Q: The target is a bacterial cyclase, possibly just one domain, with this sequence: MPTIFLQHRVADYESWRPAYDEDVERRSAAGLSEIGVFRKTGDENLVLLVWGAENVESFQAMLNSEDLKHKMQEAGVVSEPEIWIGEGL
The starting binder is a nanobody: DVQLVESGGGSVQAGGSLRLSCAASGRTGSLLIRAWFRQAPGKEREFVVAINLLLGTPSYADSVKGRFTISVDNAKDTVYLQMNSLKPEDTAVYYCAAKGLWNTDPDDADYWGLGTQVTVSS
Where do they meet?

A: With each chain numbered sequentially, rather than by an antibody scheme, the site spans the target's helices around Q60, L63 and K69, a loop carrying E80, and the strand from E82 to I85. The binder's CDR1 loop lies by the strand, CDR2 reaches Q60, and CDR3 sets W102 among target K69, V77 and P81. All structures and effects here come from comparing computed predictions, not from measurements.

Q: Binder L32 touches target I83, and binder L55 touches E57 and Q60. Would you expect L32F with L55Y to help engagement?

A: No, it should hinder engagement severely. The mutant has no reliable predicted placement, so contacts cannot show which larger ring is responsible.

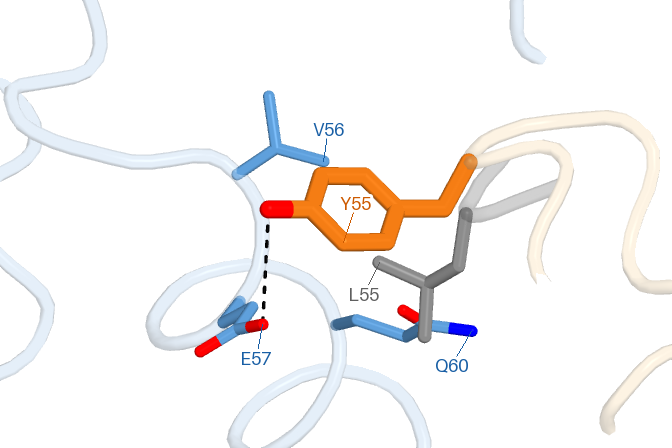
L55Y near target V56, E57 and Q60, with the old side chain gray, the new one orange and target residues blue. Here and below, any dashes link polar atoms that lie close in one sampled model; the description keeps to bonds found in a majority of the models.

Q: Is L55F alone, replacing that same leucine beside target E57 and Q60, bad news for binding?

A: No, it's predicted to be good news, and this becomes the parent sequence. F55 meets target V56, F59, Q60 and L63, so the ring probably covers this largely hydrophobic patch better. Binder L54 gains target W84, although G29 loses its backbone hydrogen bond to target I83.

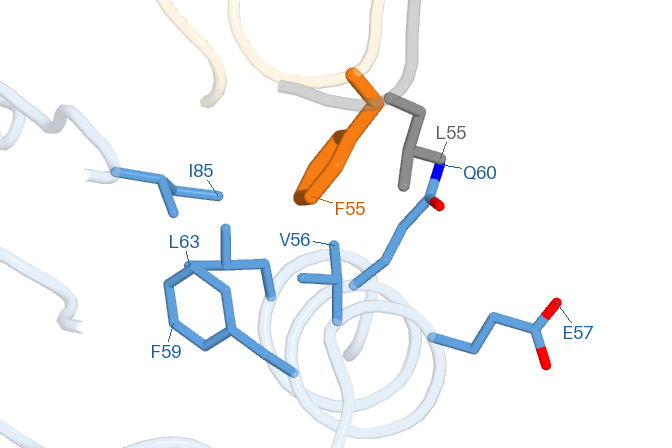
L55F beside target V56, F59, Q60 and L63.

Q: Binder S30 touches target E80, L101 touches L63 and bonds to E80 through its backbone, and T104 grazes E66. Which way do S30Y, L101F and T104S shift affinity?

A: Downward; predicted affinity drops. Y30 still meets target E80, F101 adds N64, and S104 only brushes E66 and K69. These contacts don't explain the loss.

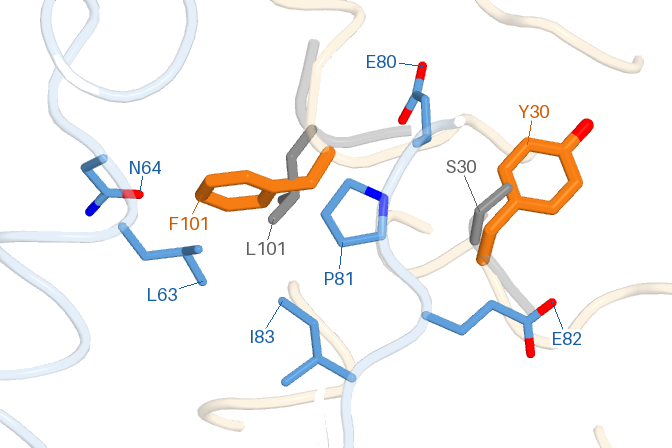
L101F and S30Y near target L63, N64 and E80.

Q: Binder R27 has no stable contact. Should R27Y help, together with S30Y and L101F beside target E80 and L63?

A: Yes, it should help, and all three join the parent sequence. Y27 lies against target E82 and hydrogen-bonds to it. F101 now sits among target L63, K69, M72 and P81, adding a backbone bond to K69. Y27 may anchor a better fit, but this mutant also differs from the previous one in keeping T104, so the credit is uncertain.

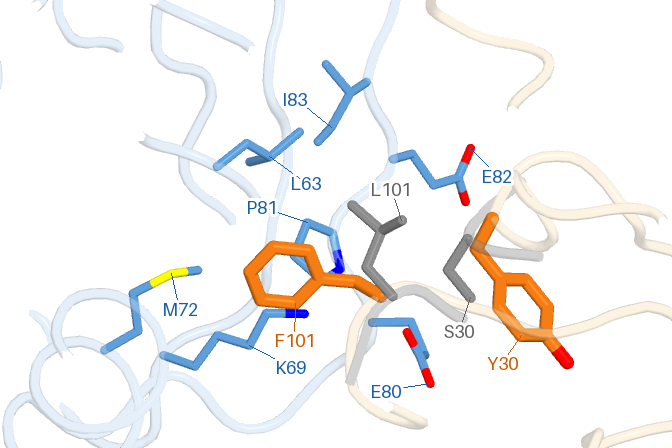
L101F and S30Y near target L63, K69, M72 and E80.

Q: Binder F55 covers the target's V56 patch, now including I85, and F101 reaches M72. Are F55L and F101Y bad news?

A: Yes, very bad news for predicted binding. L55 keeps only target V56 and Q60. Y101 hydrogen-bonds to the backbone of target L63 and N64 but leaves K69, M72 and P81. Lost hydrophobic contact at both positions probably outweighs the new bonds.

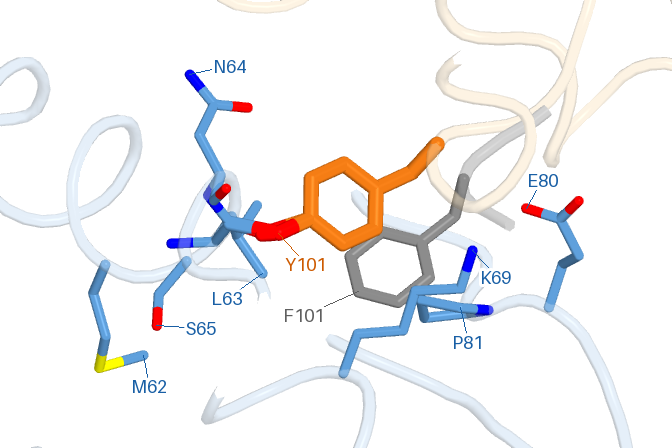
F101Y near target L63, N64, K69 and P81.

Q: Binder Y27 bonds to target E82, F55 covers its patch, and G100 grazes E80. Predict the shift for Y27H, F55S and G100L.

A: Sharply downward in expected affinity, with no dependable pose. Serine plausibly leaves the patch uncovered, though any of the three could contribute.

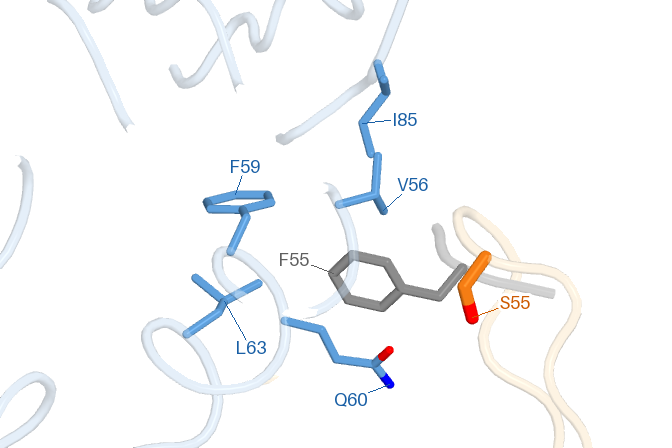
F55S, overlaid on the parent pose, near target V56, F59 and L63.

Q: Binder Y27 and Y30 rest against target E82 and E80. Would Y27W with Y30L help?

A: No, it should hinder engagement greatly. W27 holds no stable contact, although L30 touches both glutamates and binder T104 gains a bond to target E66. Losing the tyrosine's bond to E82 may be part of the cost.

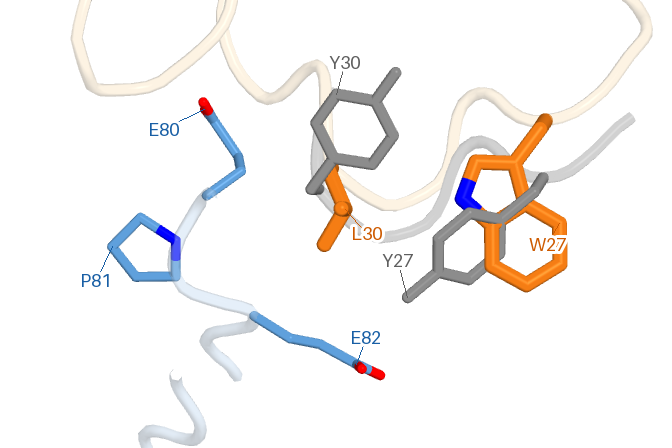
Y30L and Y27W near target E80, P81 and E82.

Q: Binder Y30 and G100 adjoin target E80, while L54 lies along I83, W84 and I85. Do Y30F, L54Q and G100S spell trouble?

A: Yes, serious trouble is predicted, and the binder's position becomes uncertain. Polar glutamine may suit that hydrophobic strand poorly, but its effect isn't isolated.

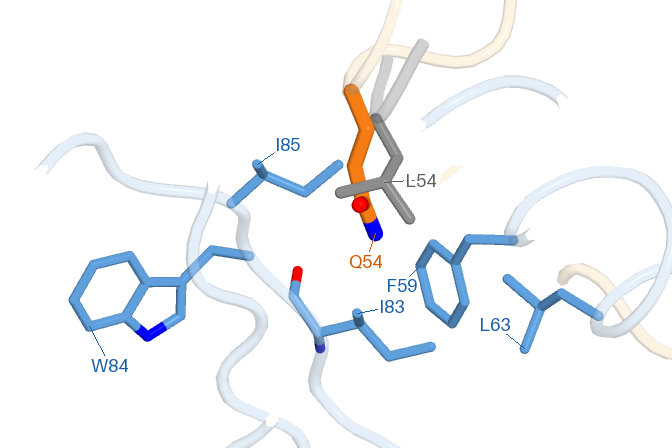
L54Q, overlaid on the parent pose, near target I83, W84 and I85.

Q: Binder G100 skims target E80, and F101 nestles between L63 and M72. Where do G100D and F101L send affinity?

A: Far downward, the prediction says, leaving no trustworthy contacts. Aspartate could repel E80 or restrict the loop, while leucine gives up the ring's broad surface.

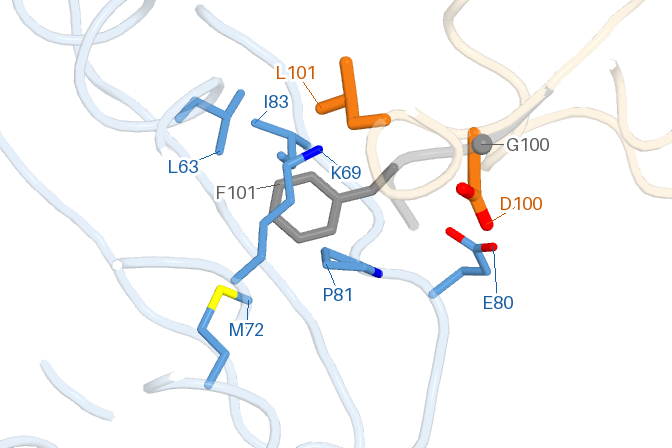
F101L and G100D, overlaid on the parent pose, near target L63, M72 and E80.

Q: With binder Y30 against target E80 and F55 on the V56 patch, should Y30H and F55L improve engagement?

A: No, it should suffer badly. H30 retains E80, and binder N52 gains a bond to target Q60, but L55 loses target F59, L63 and I85. That reduced coverage is the likelier cause.

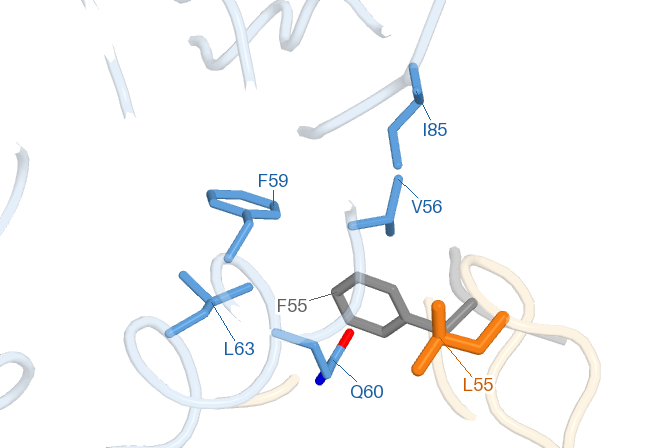
F55L beside target V56, F59, Q60, L63 and I85.

Q: Binder L54 lies on the target strand, F101 reaches M72, and T104 touches K69. Are L54F, F101N and T104R bad news?

A: Yes, predicted binding is far poorer, with no settled arrangement. Asparagine removes hydrophobic surface and arginine may repel K69, but neither explanation can be singled out.

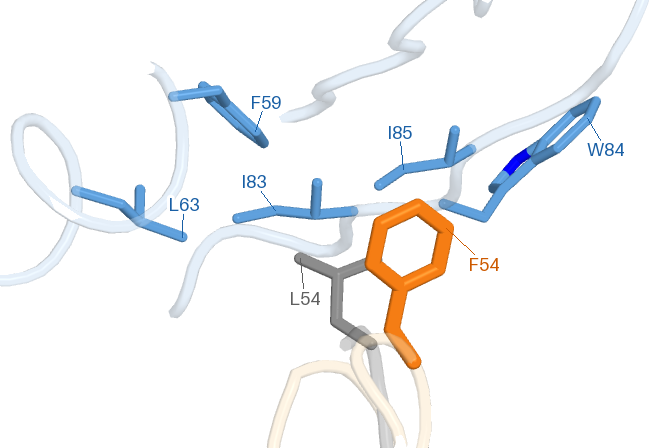
L54F, overlaid on the parent pose, near target I83, W84 and I85.

Q: Binder Y27, Y30 and F55 meet target E82, E80 and the V56 patch. Which way do Y27A, Y30N and F55Y move affinity?

A: Predicted affinity falls steeply, and no credible pose emerges. CDR1 loses two rings, and a hydroxyl may be hard to bury at 55. Both Y55 mutants so far fare badly, though neither isolates it.

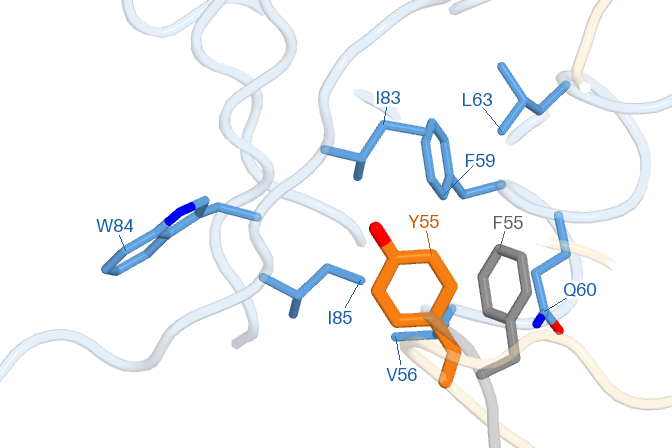
F55Y near target V56, F59, L63 and I85.

Q: Binder Y27 bonds to target E82, T104 touches K69, and D110 sits near the similarly charged E80. Would Y27W, T104I and D110N help?

A: No, they should hinder engagement strongly, despite removing that repulsion. W27 keeps the E82 bond here, but I104 moves to target Q73, V77 and V78, and binder F101 loses K69 and M72. A rearranged CDR3 seems the likely problem.

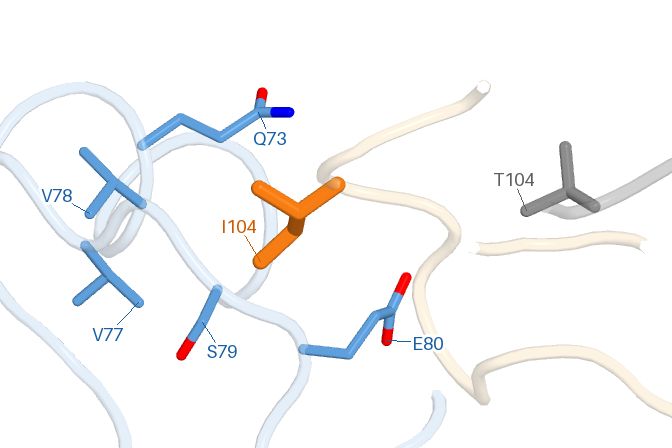
T104I, with the old binder overlaid on the new pose, near target Q73, V77 and V78.

Q: Binder F55 covers its patch, while W102 spans target K69, M72, Q73, V77, E80 and P81 and bonds to the S79 backbone. Are F55Q and W102Y harmful?

A: Yes, they're expected to be very harmful, and the binder cannot be placed reliably. Weakening two broad aromatic contacts together is a plausible reason.

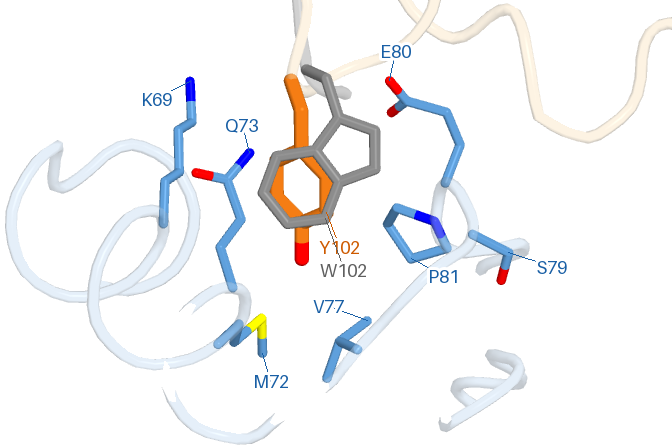
W102Y among target K69, M72, V77, S79 and P81.

Q: Binder Y27 and L54 hold the target strand, and F101 lies between L63 and M72. Predict the direction for Y27Q, L54M and F101W.

A: Downward; modelled affinity drops a long way. Tryptophan might be too bulky at 101, but without a convincing pose that remains a guess.

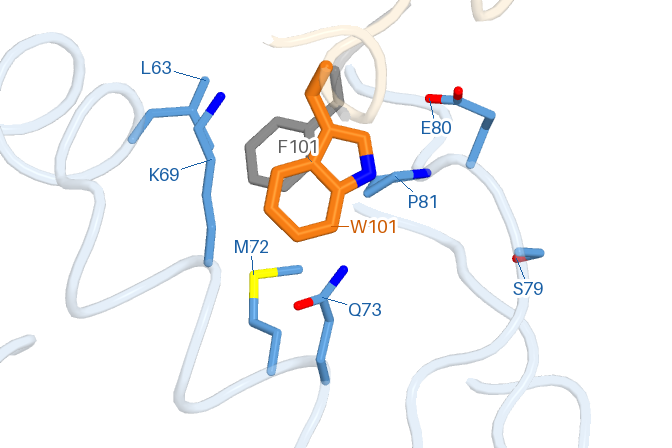
F101W, overlaid on the parent pose, near target L63, K69, M72 and P81.

Q: Binder L54 touches the target strand, G100 grazes E80, and T104 meets K69. Should L54Y, G100R and T104K help?

A: No, engagement should be much poorer, and no clear placement results. Crowding at 54 or 100, or repulsion between the new lysine and target K69, could contribute.

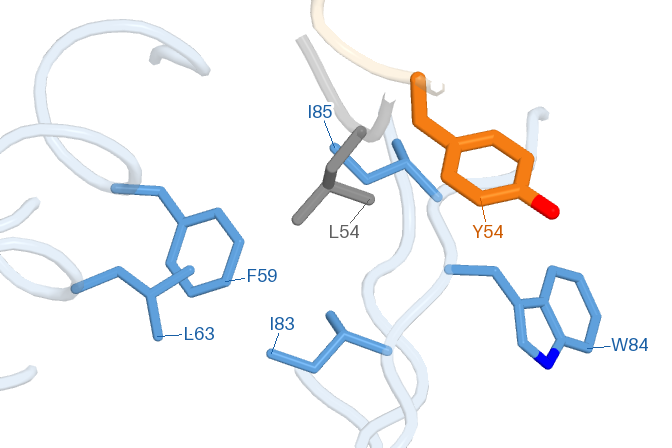
L54Y, overlaid on the parent pose, near target I83, W84 and I85.

Q: Binder F55 touches target V56, F59, Q60, L63 and I85. Is F55I alone bad news?

A: Yes, it's bad news for predicted binding. I55 retains only V56 and Q60, and a new bond from binder N52 to Q60 doesn't compensate. Hydrophobicity apparently isn't enough without the ring's reach.

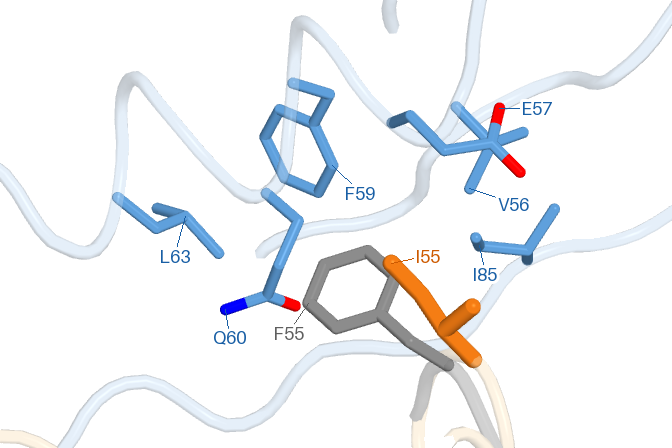
F55I beside target V56, F59, Q60, L63 and I85.

Q: Binder N52 has no lasting contact, and T104 leans on target K69. Which way do N52E and T104S shift affinity?

A: Upward; predicted affinity rises, and both are kept. E52 hydrogen-bonds to target Q60 and N64, and S104 to E66 and K69, although binder L32 loses I83 and L54 loses W84. The polar bonds probably reinforce the hydrophobic center. Neither mutation earns sole credit, and T104S also appears in an earlier losing mutant.

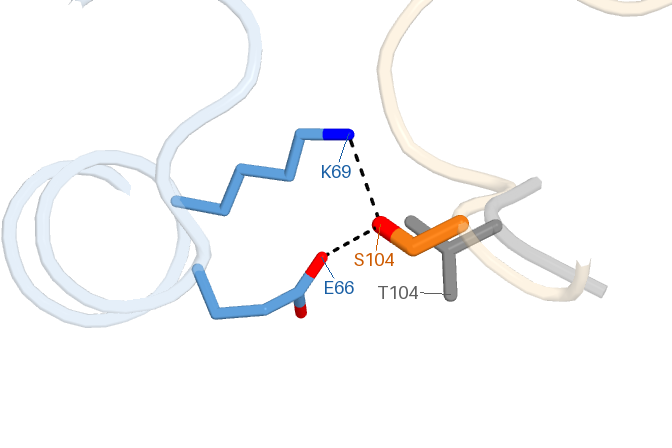
T104S beside target E66 and K69.

Q: Which design is best overall?

A: The one carrying R27Y, S30Y, N52E, L55F, L101F and T104S. It is predicted to be far better than the start, with a confidently modelled interface: DVQLVESGGGSVQAGGSLRLSCAASGYTGYLLIRAWFRQAPGKEREFVVAIELLFGTPSYADSVKGRFTISVDNAKDTVYLQMNSLKPEDTAVYYCAAKGFWNSDPDDADYWGLGTQVTVSS

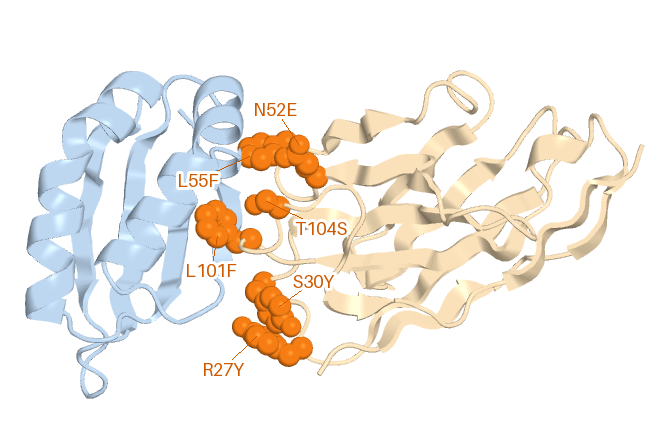
The final complex, with the target pale blue, the binder pale orange and the changed side chains as orange spheres.

Q: What does this target want from a binder?

A: The predictions favor an aromatic center. The clearest case is binder F55, covering target V56, F59, L63 and I85, where leucine and isoleucine fall short. F101 and W102 fill the region around target K69, M72 and P81, while L54 rests on I83. Around the edge, they favor Y30 against target E80 and side chains that hydrogen-bond: Y27 to target E82, E52 to Q60 and N64, and S104 to E66 and K69.

They disfavor smaller or more polar residues at binder position 55, replacements for L54, G100, F101 or W102, and bulky or positive residues at 104. Apart from the preference for phenylalanine over leucine and isoleucine at 55, these lessons rest on combined mutations and remain tentative.